# Fitting a nanobody to a charged face of IF-3

The target, translation initiation factor IF-3 from a Lentisphaeria bacterium, offers a largely helical site where acidic side chains and arginines lie among a few hydrophobic groups. Water already solvates these charges well, so a binder must replace the water it displaces with well-placed partners.

Target sequence: MPRLVTKEDAHSGKSVRLVCEDGEQIILEVPEALRRAKDAGLDLVVVAENADIPVCKLMNFGKFQYQRKRQLRDQKKKQHVHRNKEIKFHANIDPHDYDFKVGHIRAFLEKGHRVKVSLFFRGREMARRDRGMELMQNVVDDLNTLATVENEPRMVGKNVSMLLAPNKT

Starting nanobody: QVQLAESGGGLVQPGGSLRLSCSASGGIFSRYHMGWYRQAPGKQRELVASILSGSIGITNYADSVKGRFTISRDNVEKRVYLEMNNLKPEDTAVYYCNAYRKGVDYWGQGTQVTVSS

Predicted complex (target, then binder):
Amino acid sequence: MPRLVTKEDAHSGKSVRLVCEDGEQIILEVPEALRRAKDAGLDLVVVAENADIPVCKLMNFGKFQYQRKRQLRDQKKKQHVHRNKEIKFHANIDPHDYDFKVGHIRAFLEKGHRVKVSLFFRGREMARRDRGMELMQNVVDDLNTLATVENEPRMVGKNVSMLLAPNKT
Amino acid sequence: QVQLAESGGGLVQPGGSLRLSCSASGGIFSRYHMGWYRQAPGKQRELVASILSGSIGITNYADSVKGRFTISRDNVEKRVYLEMNNLKPEDTAVYYCNAYRKGVDYWGQGTQVTVSS
């Protein structure tokens, strides 16, 4: 992991391998490398430590850290968006809507997506929670050749949700 | 579309036993959640027992019948049963077989159960 050169590094008597922007490498002592960084208005950054001689570059370290943090956030967001799809059912769904939504779940599973299946109740429909669980079991049964239940159906507030994962084969 | 027919109702003394049977035709029986409901005169239809589709066949019972009634299903013969033991006058009602799938309920014609001395 890249880090700034420390005072301990400077007092160690060690040399560093400075990699220049043109690709040339020069071996010099830490104080001289620090002087070059200061003259260029940049930081002396250790980019590899597990060699005989540490490898360093001149760069703006604050800018590098900001760009790296931003890049990691962007990768994490893209990864989350591509991993799970969500399909929502109303507890009083009719058969046409049921078939339509199961068709979408099937398509997502065939493409390798995990699918969060959520079911919601309106107001007094909570008296028929058994019907909601039964509907979720219908979905599981209809998709049993394509999916496994990764997270079992669970009631949270007025919602029931489960997670279906695609079968590998 | 599934069609349901109940049988096994009748008159029985308090403390007696009856076995209700429901035969199903049409559709794929093993995919339906099955149940028994009852309706006494002047009252709303209420769930008595249910048994889910699937290999485990999870059951549910009304509190008033727990320990006295047992629901079961036979997917080969396409039948659902309700064993009713220790019957009480309050169990008097028309009993209906129910099948549920994809938001749709299907009902039989009902069979009368009367518990009286």

All structures and outcomes here are computed rather than measured, and real binding may differ. Numbering is sequential along each chain and follows no antibody scheme. Every swap is made in the nanobody, whose binding loops are CDR1, CDR2 and CDR3, and each variant is compared with the baseline, the best design so far.

## 1. R31K/I58L/Y100A

R31K/I58L/Y100A is expected to be a much weaker binder, with no reliable bound arrangement. In the baseline, Y100 of CDR3 rests against target R131 and E134, whereas binder R31 only grazes target N138 and binder I58 has no steady partner. Losing the aromatic ring is the likeliest cause, though it is not tested alone.

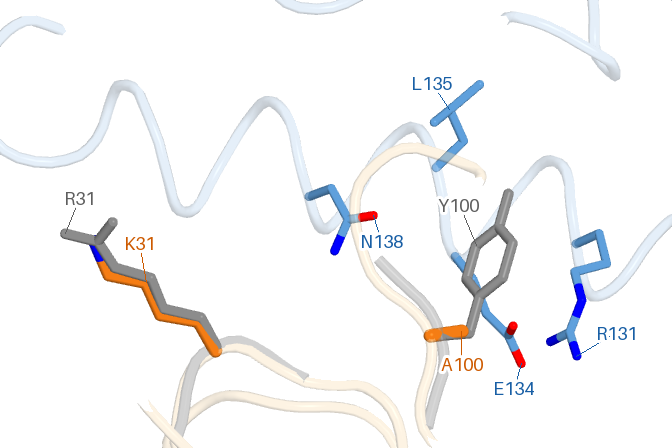
Y100A and R31K on the baseline pose near target R131, E134 and N138, with old side chains gray, new ones orange and target residues blue. Each close-up shows one of several predicted models, with close polar atoms joined by dashes; the description keeps to bonds found in a majority of the models.

## 2. S30N/H33N/S55L

S30N/H33N/S55L is predicted to bind much more tightly and becomes the baseline. In CDR1, the smaller N33 keeps histidine's packing on target E134 and its hydrogen bond to that residue's backbone, but gives up target Q137 and N138. Binder N30 brushes target D141, and binder L55 makes no lasting contact.

Elsewhere, binder R31 gains a salt bridge to target D142, and binder L47 and L52 settle against target D130 and Q137, while binder N98 loses its bond to target R131. The surfaces may seat better overall, but no single swap can take the credit.

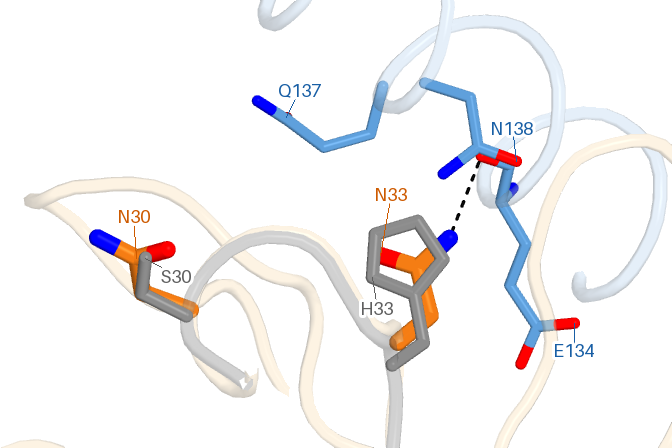
H33N and S30N with target E134, Q137 and N138.

## 3. I28D

I28D is expected to enhance affinity and is carried forward. Neither side chain at this CDR1 position steadily touches the target, so direct contact does not explain the gain. The effect may be indirect: binder R31 adds a hydrogen bond to the backbone of target D141, and binder Y100 now reaches target L135.

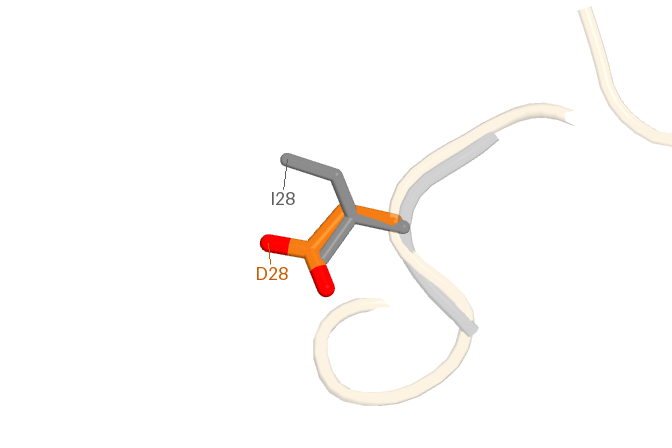
I28D, with no target residue close enough to be drawn.

## 4. D105E

D105E is a far poorer predicted binder. D105 in CDR3 pairs with target R131, and the longer glutamate bridges to both R131 and R128. Despite that and new hydrogen bonds elsewhere, binder Y37 loses its bond to target R128, and binder R31 its bond to target D141. The extra methylene may disturb a closely fitted polar network.

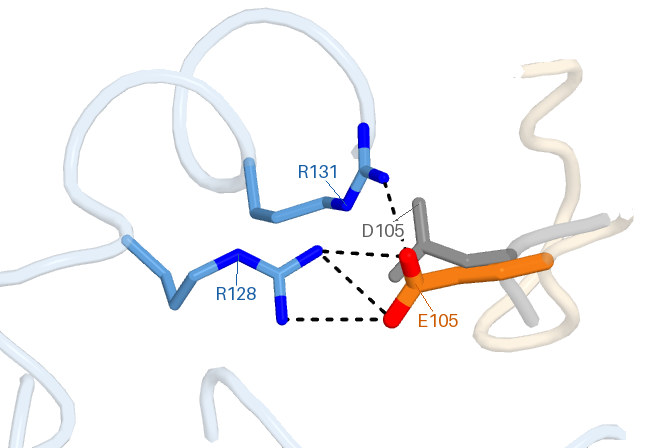
D105E with target R128 and R131, the baseline laid onto the new pose.

## 5. K102R

K102R is expected to reduce affinity sharply, and the variant finds no dependable placement. The CDR3 lysine lies along target P95 and Y98, forms a salt bridge with D99 and bonds through its backbone to N138. Arginine keeps the charge, so the trouble is probably the shape of its broad guanidinium group.

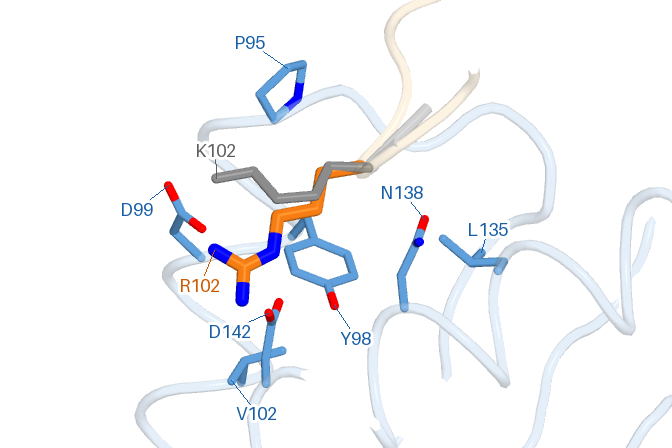
K102R on the baseline pose among target P95, Y98, D99 and N138.

## 6. N30F/R31E/L52I

Much weaker binding is predicted for N30F/R31E/L52I, which does not dock convincingly. Baseline R31 engages target D141 and D142, so glutamate there would plausibly be repelled. However, binder L52 also lies against target M133, E134 and Q137, and binder N30 skims D141, so those swaps may contribute.

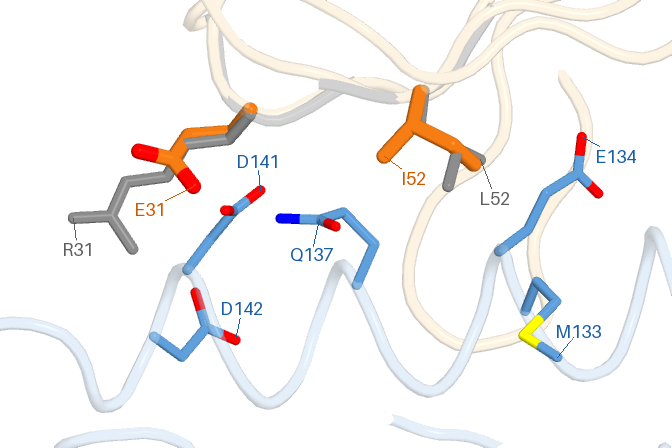
L52I and R31E on the baseline pose near target M133, E134, Q137, D141 and D142.

## 7. S53G

S53G is expected to hurt badly, leaving the binding geometry uncertain. S53 in CDR2 hydrogen-bonds to target D141. Glycine removes the hydroxyl and makes the backbone more flexible, and either change could loosen the loop's hold.

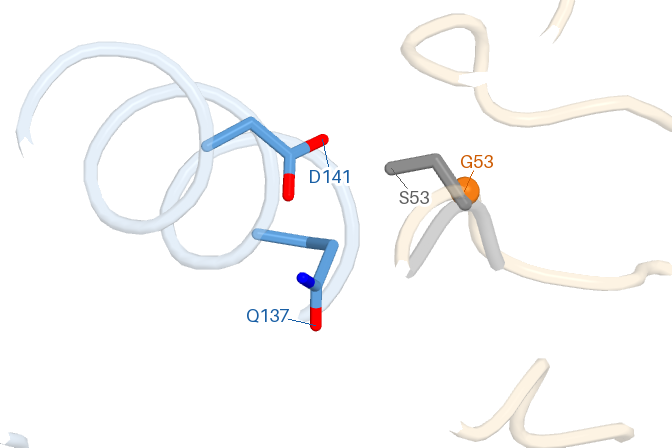
S53G on the baseline pose beside target Q137 and D141.

## 8. N33Q/Y100R/D105S

N33Q/Y100R/D105S is predicted to bind far more weakly, and no trustworthy complex emerges. The swaps lengthen a side chain fitted against target E134, replace the ring beside target R131 with a positive charge, and remove R131's acidic partner. Repulsion around that arginine is a reasonable, unproven explanation.

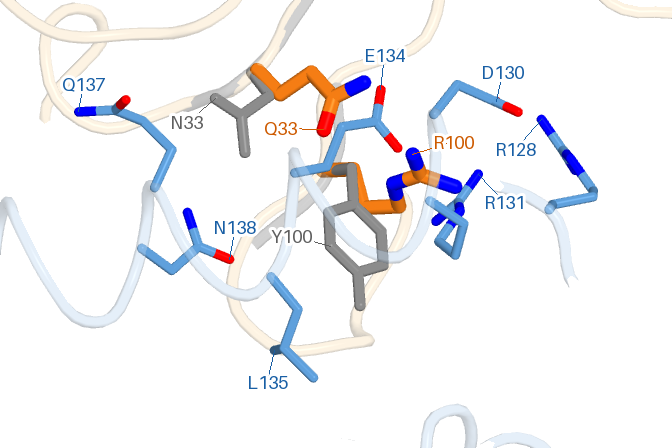
Y100R and N33Q on the baseline pose near target R131, E134 and L135.

## 9. G54A

G54A makes a much poorer predicted binder, without a settled pose. G54 in CDR2 only skims target Q137 and D141, so lost contacts explain little. The loop may need a backbone conformation that favors glycine, or may lack room for even a methyl group.

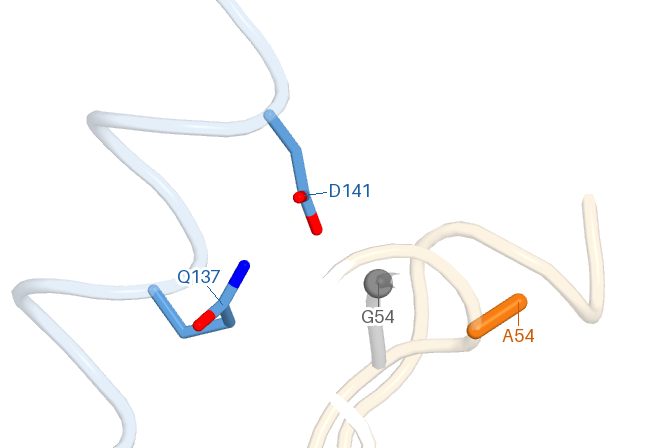
G54A on the baseline pose beside target Q137 and D141.

## 10. R31K/N33H/S53G

R31K/N33H/S53G is expected to reduce affinity greatly. The nanobody docks differently: residue 31 lets go of target D141 and D142, residue 33 moves from target E134 to P95, Y98 and D99, and residue 53 trades target D141 for a backbone bond to N138. S53G is already unfavorable alone and may account for much of this.

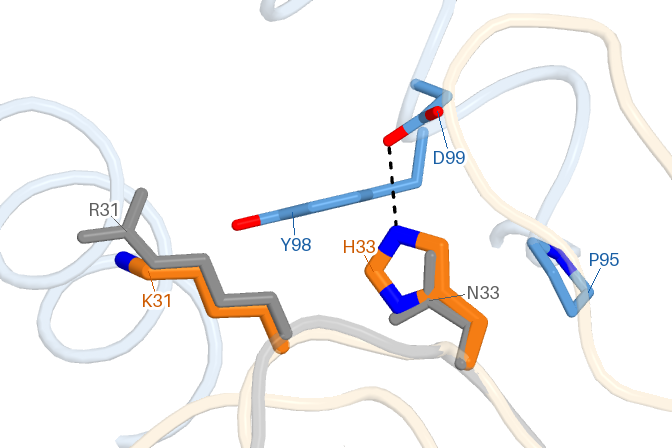
N33H and R31K with target P95, Y98 and D99, the baseline laid onto the new pose.

## 11. R31K/R101A/D105W

With R31K/R101A/D105W, the nanobody is expected to be a far weaker binder and cannot be placed reliably. In the baseline, R31 and R101 both pair with target D142, and binder D105 pairs with target R131. Removing two of these charges and reshaping the third probably undermines both anchoring points.

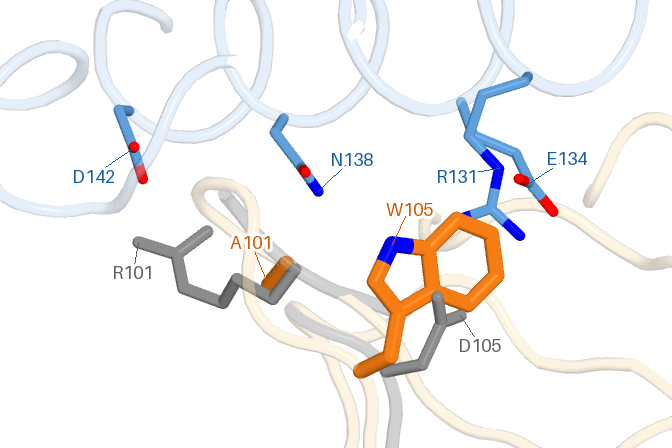
D105W and R101A on the baseline pose near target R131 and D142.

## 12. G54T/Y100E/R101Q

G54T/Y100E/R101Q is expected to hurt severely, with no clear docking. Glutamate replaces the ring that covers target R131, E134 and L135, putting acid beside acid, while glutamine cannot keep the salt bridge to target D142. Given the G54A result, losing the glycine could also suffice.

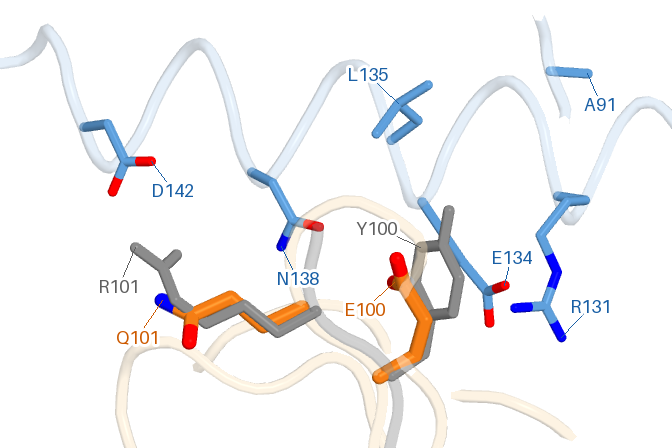
Y100E and R101Q on the baseline pose near target R131, E134, L135 and D142.

## 13. L52P/I56F/V104R

L52P/I56F/V104R is a better predicted binder and becomes the baseline. Where I56 in CDR2 has no steady contact, F56 spreads across target Q137, V140, V149, E152 and P153 and bonds through its backbone to Q137. Binder P52 gives up most of leucine's packing, and binder R104 rests on target P95 as valine does.

The pose shifts. Binder S50 and S53 gain hydrogen bonds to target D130 and E134, while CDR1 loses its bonds to the backbones of target E134 and D141 and its salt bridge to D142. Covering a largely hydrophobic patch with phenylalanine plausibly outweighs these losses, although the swaps are not separated.

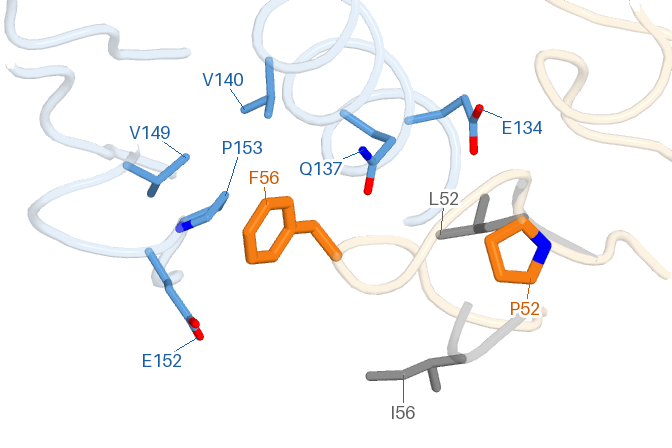
I56F and L52P with target E134, Q137, V140, V149 and P153, the previous baseline laid onto the new pose.

## 14. S53D/F56W/R104W

S53D/F56W/R104W is predicted to bind much more weakly. Binder W56 covers the same patch plus target M133 and M136, but lacks the backbone bond to Q137, and binder W104 stays on target P95. Binder D53 loses serine's hydrogen bonds to target E134 and brings a like charge near it, which may cancel any benefit of wider packing.

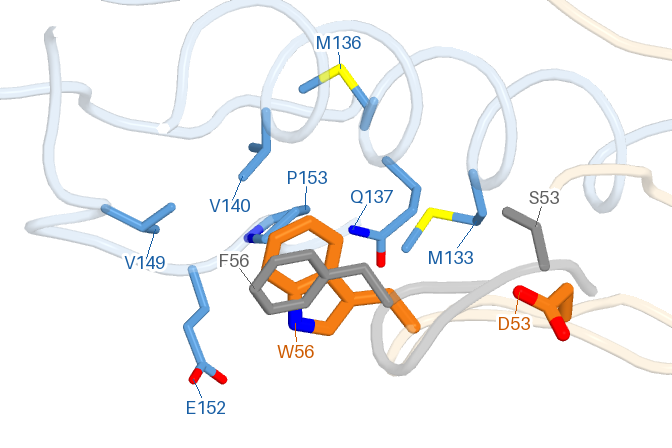
F56W and S53D with target M133, M136, Q137, V140 and V149.

## 15. S50K

A large drop in affinity is expected from S50K. This CDR2 position exchanges a hydrogen bond to target D130 for a salt bridge to E134, but the lysine also approaches the positive target R131. Framework residues Y37 and L47 lose contacts with target R128, despite gains elsewhere. The site seems to suit a small, neutral side chain.

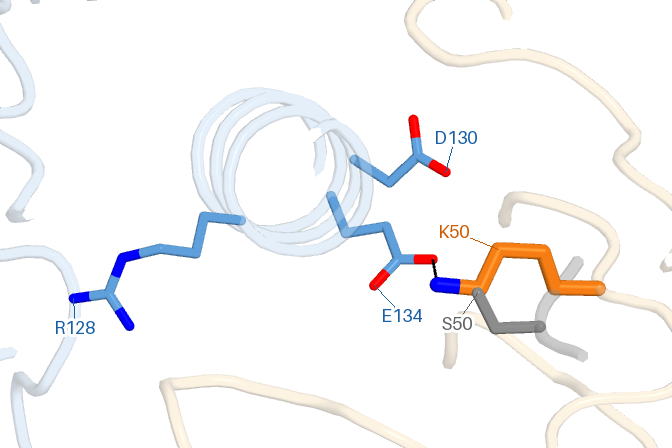
S50K with target R128, D130 and E134.

## 16. G54L/F56Y/D105P

G54L/F56Y/D105P yields a far poorer predicted binder with no credible pose. It replaces the sensitive glycine beside target Q137, adds a hydroxyl at the hydrophobic patch and removes the salt bridge to target R131. With several possible causes, tyrosine itself cannot be judged.

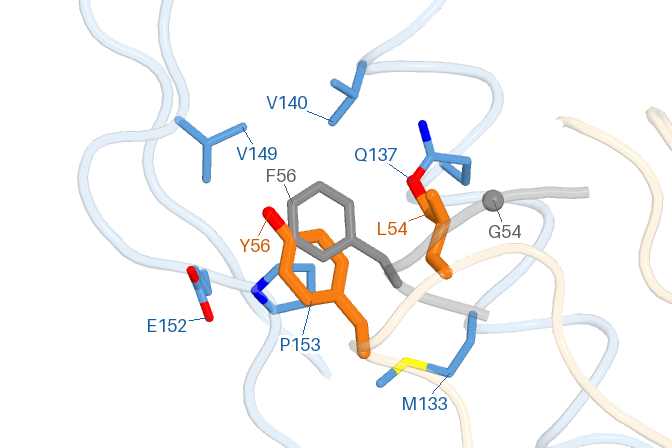
F56Y and G54L with target Q137, V140, V149 and P153.

## 17. F56Q/G57K/K102H

F56Q/G57K/K102H is expected to be a much weaker binder, and its placement is unresolved. Glutamine replaces the ring on the hydrophobic patch, and lysine adds bulk where glycine grazes target M133 and Q137. Histidine, shorter and mostly neutral, is unlikely to keep the salt bridge that binder K102 now makes with target D142. Any of these could matter.

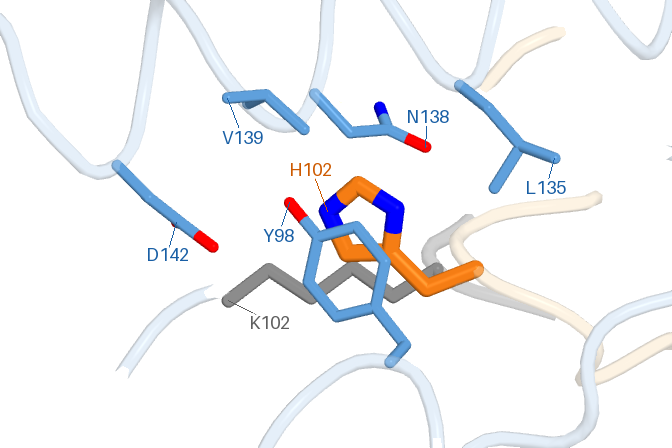
K102H on the baseline pose near target Y98, N138 and D142.

## What this target wants from a binder

The best design is variant 13, which carries I28D/S30N/H33N/L52P/S55L/I56F/V104R and is predicted to bind much more tightly than the starting nanobody.

Final sequence: QVQLAESGGGLVQPGGSLRLSCSASGGDFNRYNMGWYRQAPGKQRELVASIPSGLFGITNYADSVKGRFTISRDNVEKRVYLEMNNLKPEDTAVYYCNAYRKGRDYWGQGTQVTVSS

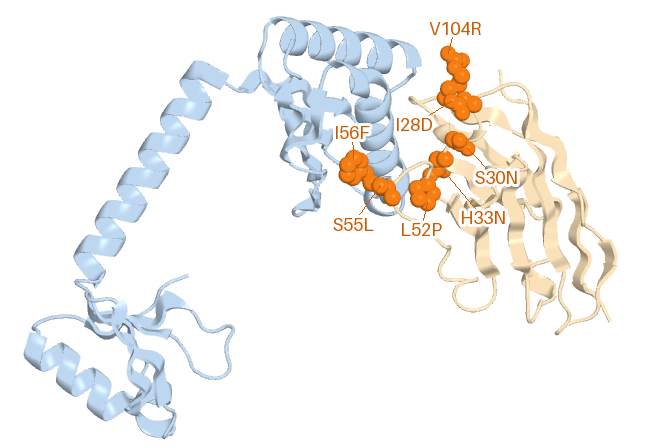
The final complex, with the target pale blue, the binder pale orange and side chains that differ from the start as orange spheres.

The predictions favor a precise polar network supported by aromatic packing. Around target R128 and R131, they favor the short acid D105, hydrogen bonds from Y37 and the ring of Y100. Facing target D130 and E134, they favor small, neutral polar side chains at binder positions 33, 50 and 53. The target acids D141 and D142 are met by binder R31 and K102, and the patch around target V140, V149 and P153 by F56, though that swap's support comes from a combined variant.

The predictions disfavor replacing binder G54, stripping the hydroxyl from S53 or placing positive charge beside target R131. They also warn against assuming that a swap is safe because it keeps the charge: at binder positions 102 and 105, length and shape appear to matter too.